A helical minibinder against a MurR/RpiR family regulator

A phenylalanine on one of the target's helices lends an aromatic ring to a site otherwise made mostly of aliphatic and charged side chains. The target is a DNA-binding transcriptional regulator of the MurR/RpiR family, possibly just one domain of it, and the binder has 90 residues. Every structure and binding effect here is inferred by computation, not observed.

Target sequence: MLPFSSPQTSPSIRDLKQLIAERRIDFPALPEKAMRLLLSQPEIIAFGTLQSVARSCGVSGTTIMRLASRSGYSSFKEMKGAFRQYLISVARMNQ

Starting binder: MKKSKFSKSERKKERRRKKLYKLLRLLAAMGRGEGKEFKKFEEIYSSGPSPEEKEEELEEIVDFLKFAIELLKEILKQLYKIIEEIIKEA

At the start, the binder's first helix sets A29 and M30 against that phenylalanine, target F47, while binder R25 pairs with target E43. The second helix brings F64, F67 and L71 to the same ring, and E70 and E74 to target R92. Each trial makes one or more swaps in the parent, the best design up to that point, and is compared with it.

Trial 1 is L71S, and predicted binding is far weaker. In the parent, binder L71 rests against target F47 and L87; with serine, the complex cannot be modelled reliably. A small hydroxyl side chain probably leaves this greasy patch poorly covered.

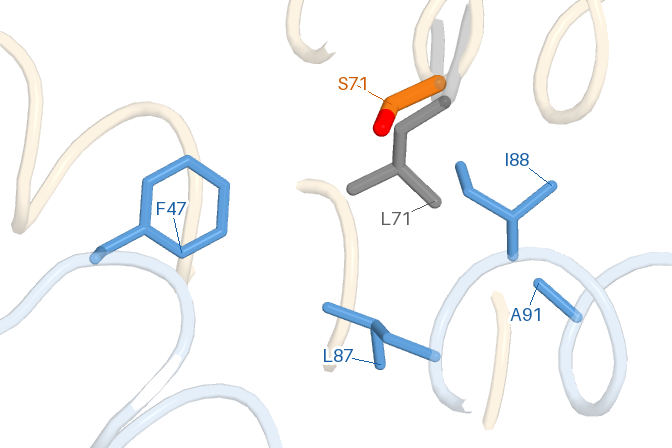
L71S near target F47, L87, I88 and A91, with the old side chain gray, the new one orange and the target's residues blue. Throughout, dashed lines are the polar contacts of just the one model drawn; some don't hold up in repeat predictions, and the text doesn't count them.

In trial 2, E37Q is predicted to be beneficial. Binder E37 only grazes target K80 and R84, and the glutamine keeps no consistent contact. Elsewhere, binder E74 gains contact with target A91, while binder R25 loses a hydrogen bond to target Q41. These changes do not clearly explain why removing the charge helps. The E37Q design becomes the parent.

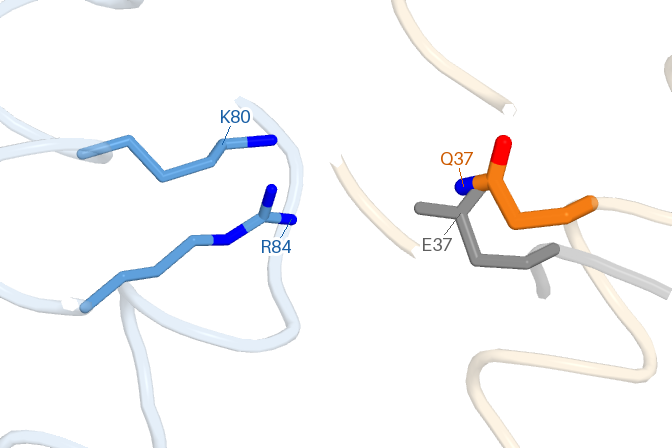
E37Q with target K80 and R84.

Trial 3, K22I, is predicted to be neutral. The binder's lysine has no lasting partner, and the isoleucine just brushes target V90. Binder K19 and L23 settle against target M93 and binder L26 against target L87, but binder Q78 loses its hydrogen bond to the backbone of target A91. Gains and loss may cancel, and the parent stays.

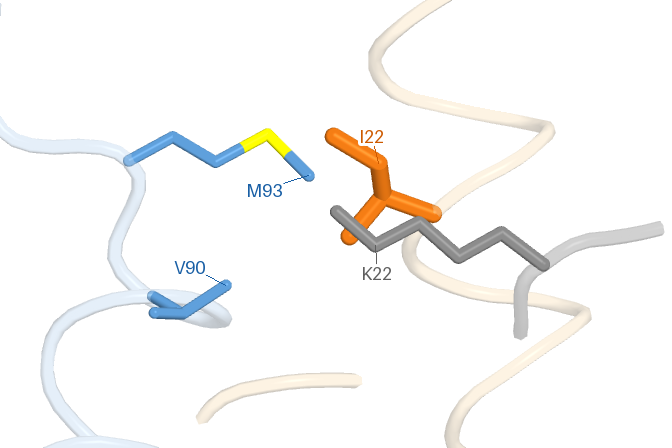
K22I with target V90 and M93.

Trial 4 combines M30F and F67Y, giving what is expected to be a much weaker binder. In the parent, binder M30 touches target F47, and binder F67 nestles among target A46, F47, R84, L87 and I88. The variant has no dependable docking. A stiff ring at 30 could crowd the interface, or a hydroxyl at 67 could be buried without a partner; the trial cannot separate the two.

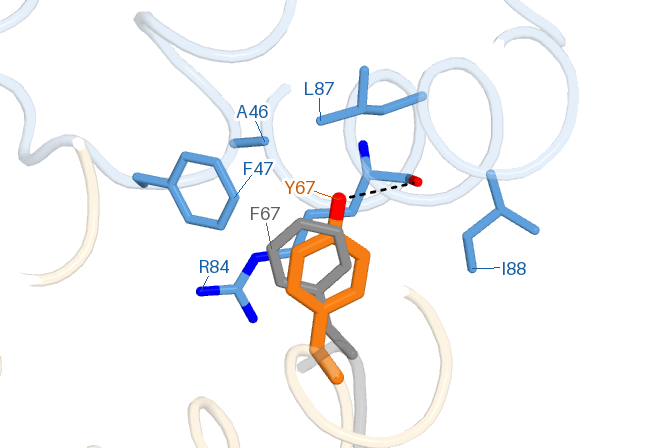
F67Y among target A46, F47, R84, L87 and I88.

With L71I in trial 5, predicted binding is weaker. The parent's leucine reaches target F47, L87 and I88, whereas isoleucine keeps L87 and I88 but misses the ring. Binder F67 also loses target L87, although binder L26 picks it up and binder A29 meets target E43. The two side chains are equally large and nonpolar, so shape seems to matter: branching nearer the backbone may fit less well.

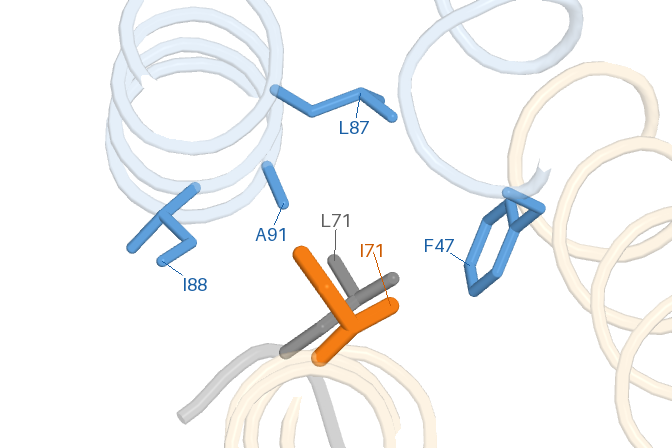
L71I beside target F47, L87, I88 and A91.

The pairing of M30Q and E74D in trial 6 is predicted to be strongly deleterious. Binder M30 lies against target F47 in the parent, and binder E74 lies along target A91 and R92, forming a salt bridge with the arginine. The variant cannot be placed with confidence. Glutamine brings polarity to the ring and aspartate shortens the acid's reach, and either could be costly.

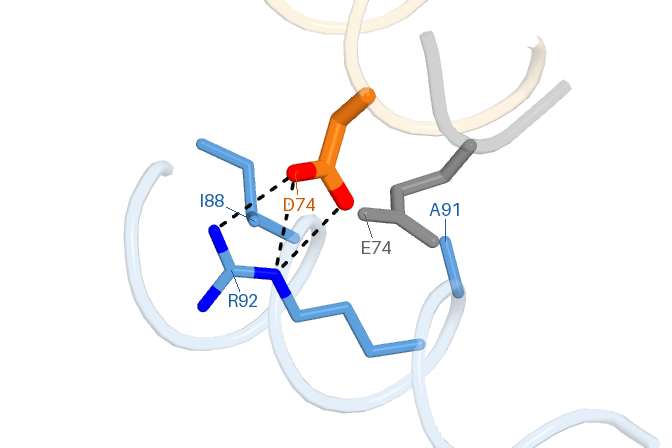
E74D with target I88, A91 and R92.

For trial 7, L26K with E59K, predicted binding is much weaker. Binder L26 skims target E43, F47 and L87, and the lysine replacing it leans on L87, putting a charge near nonpolar surface. Reversing the charge at binder 59 removes a salt bridge to target K77. Both are plausible penalties, and a new hydrogen bond from binder K81 to the backbone of target Q95 does not make up the loss.

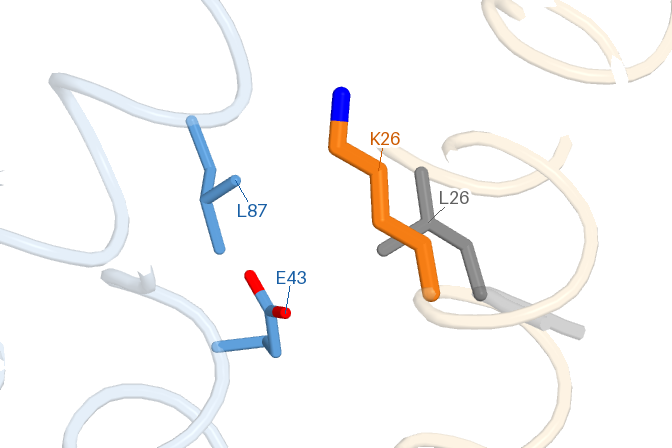
L26K with target E43 and L87.

Trial 8 brings D63E and Q78G, which together are predicted to be neutral. The longer acid at binder 63 preserves the salt bridge to target K77. Glycine at 78 gives up the hydrogen bond to the backbone of target A91 and lightly meets target Q95, while binder L26 and K81 gain contact with target L87 and Q95, respectively. That hydrogen bond appears replaceable. Neither swap is kept.

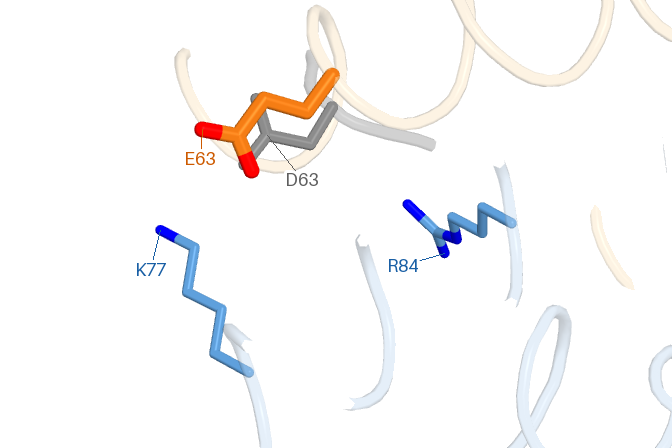
D63E with target K77 and R84.

In trial 9, E59D and F67I yield what is expected to be a far weaker binder. The shorter acid at binder 59 no longer pairs with target K77. Isoleucine at 67 retains target F47, R84 and I88 but loses A46 and L87, and binder A29 comes away from target F47. A branched chain may fill the ring's place incompletely, though the lost salt bridge could also contribute.

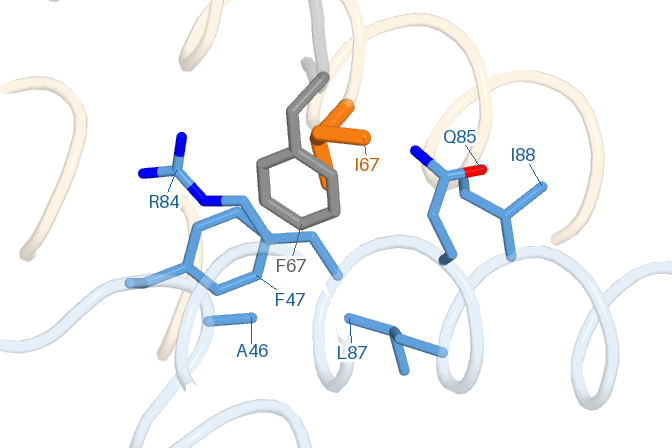
F67I among target A46, F47, R84, Q85, L87 and I88.

A29D plus L71T, trial 10, is predicted to be highly deleterious. Both binder residues touch target F47 in the parent, and no trustworthy complex emerges once they change. Threonine combines polarity with early branching, echoing the serine and isoleucine tried at 71. An aspartate beside the ring and near target E43 may be unwelcome too.

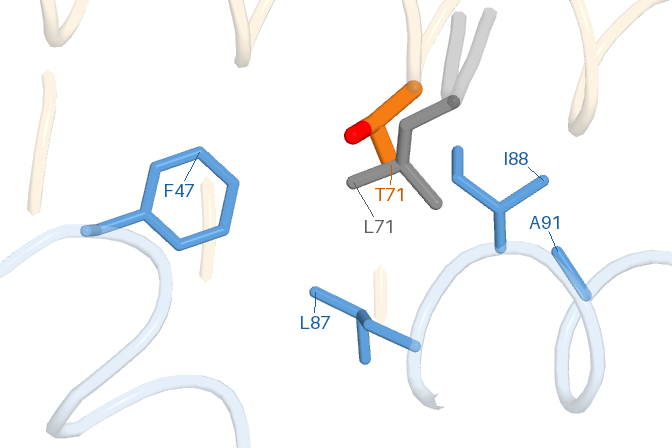
L71T beside target F47, L87, I88 and A91.

Trial 11 tests K19E with F67M, and predicted binding is again far weaker. Binder 19 loses a faint touch on target N94. Methionine at 67 holds target F47, R84 and L87 but not A46 or I88, and the binder sits differently. Binder A29 gains target E43, the salt bridge from binder E70 to target R92 breaks, and binder Q78 trades its bond to target A91 for contact with R92. A flexible chain may be a poor substitute for a flat ring, but K19E is not ruled out.

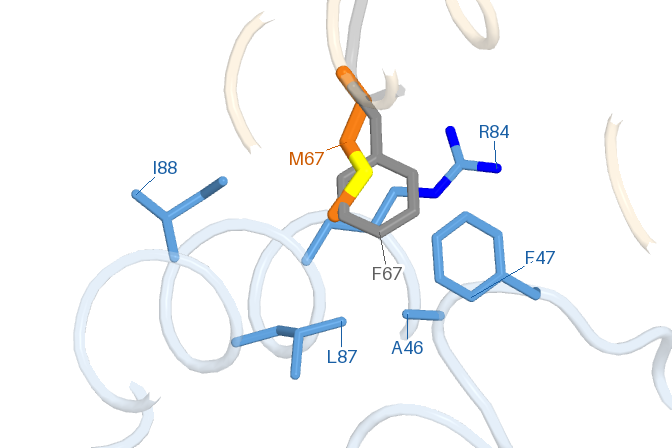
F67M among target A46, F47, R84, L87 and I88.

Together, D63A and F64M in trial 12 are predicted to be deleterious. Alanine at binder 63 forfeits the salt bridge to target K77 and only skims target R84. Methionine at 64 keeps target F47 and adds R84. Binder E70 also loses its salt bridge to target R92, and binder Q78 its hydrogen bond to target A91. The polar losses may outweigh the added packing.

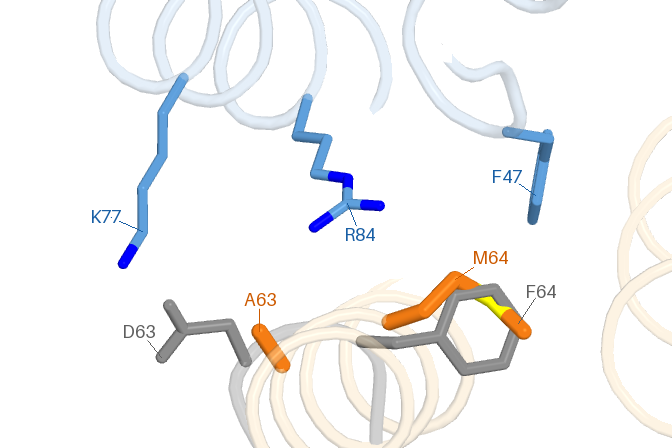
F64M and D63A with target F47, K77 and R84.

The design in trial 13, with A29M and F67D, is expected to be a much weaker binder. The parent's contacts at both positions, which share target F47, give way to an uncertain docking. Aspartate puts a small charged group in largely nonpolar surroundings, apparently unrescued by nearby target R84. Methionine may also be too bulky for binder 29.

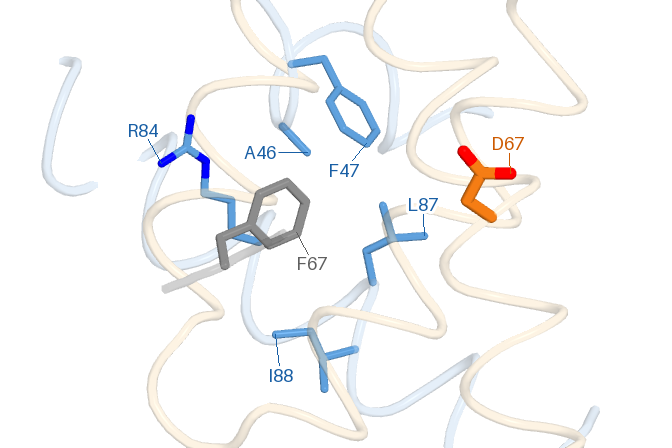
F67D, with the variant laid onto the earlier design's pose, among target A46, F47, R84, L87 and I88.

With R25K and F67R in trial 14, predicted binding is far weaker. Binder R25 pairs with target E43 in the parent, and lysine at least preserves its charge. Arginine at 67 is more drastic, bringing a positive charge toward target R84 and its nonpolar neighbours. That is the likelier cause, but the variant has no reliable bound arrangement to check it against.

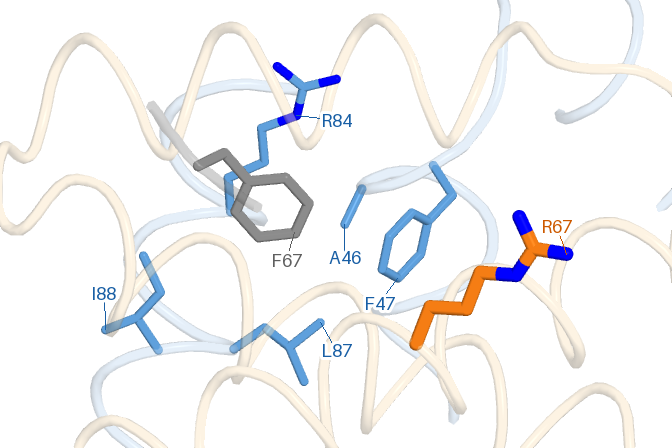
F67R, with the variant laid onto the earlier design's pose, among target A46, F47, R84, L87 and I88.

Trial 15 joins M30L and F64N, and the pair is predicted to be beneficial. Leucine at binder 30 meets target F47 more lightly than methionine does. Asparagine at 64 keeps contact with the ring and adds a hydrogen bond to target R84, which phenylalanine cannot make. The binder resettles, with L26 reaching target V90 and A91 and A29 reaching target E43. Binder A29 and L71 leave target F47, and binder E70 loses its salt bridge to target R92. The new bond and seating may explain the gain, though neither swap can be credited alone. Both enter the parent.

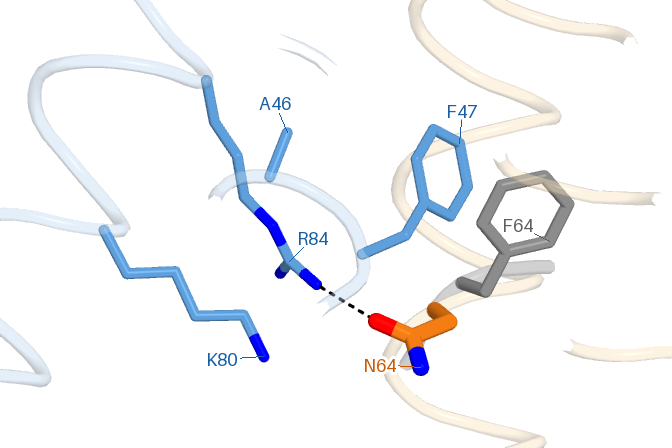
F64N, with the old binder laid onto the new pose, beside target A46, F47, K80 and R84.

In trial 16, K22I with G33A gives what is expected to be a stronger binder. Isoleucine at binder 22 now lies against target M93, where lysine has no stable contact. Alanine at 33 turns glycine's glancing approach into packing with target F47, and may steady the helix. A hydrogen bond from binder Q37 to the backbone of target F47, present in this parent, is lost. K22I alone is predicted to be neutral in an earlier parent, so the gain could come from G33A, from the new seating suiting isoleucine, or both. Both swaps are kept.

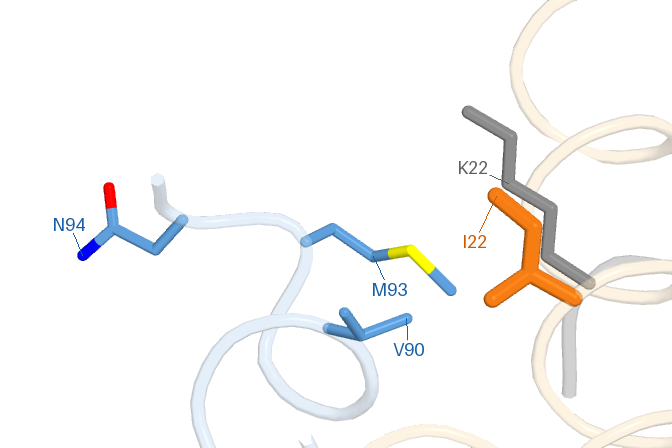
K22I with target V90, M93 and N94.

This last design is the best overall. It carries K22I, M30L, G33A, E37Q and F64N, its interface is modelled with confidence, and its predicted binding is far stronger than the starting design's.

Final binder: MKKSKFSKSERKKERRRKKLYILLRLLAALGRAEGKQFKKFEEIYSSGPSPEEKEEELEEIVDNLKFAIELLKEILKQLYKIIEEIIKEA

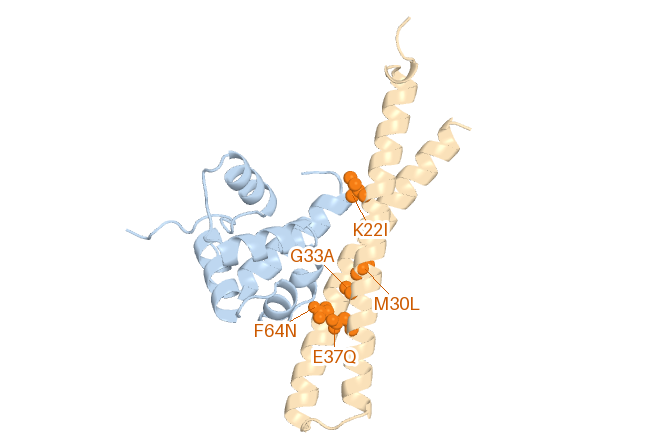
The whole final complex, with the target pale blue, the binder pale orange and the side chains that differ from the start as orange spheres.

The predictions favor a close nonpolar fit around target F47, L87 and I88. Phenylalanine at binder 67 is central: every replacement accompanies much weaker predicted binding, although always with a second swap. Leucine at binder 71 is preferred over both serine and isoleucine in single swaps. In the final model, binder L30, A33 and A68 surround the target's ring, while binder K19, I22 and L23 cover target M93 and binder L26 covers target V90 and A91.

Around this core, the predictions favor polar partners for the target's charges. Binder N64 hydrogen-bonds to target R84 and the backbone of F47, and binder D63, E74 and R32 form salt bridges with target R84, R92 and E43, respectively. Glutamine is preferred over glutamate at binder 37, for unclear reasons. The things to avoid are small polar or early-branching side chains at binder 71, loss of the phenylalanine at 67 and, on the less direct evidence of paired swaps, charges at 26 or 29 and a shortened acid at 74.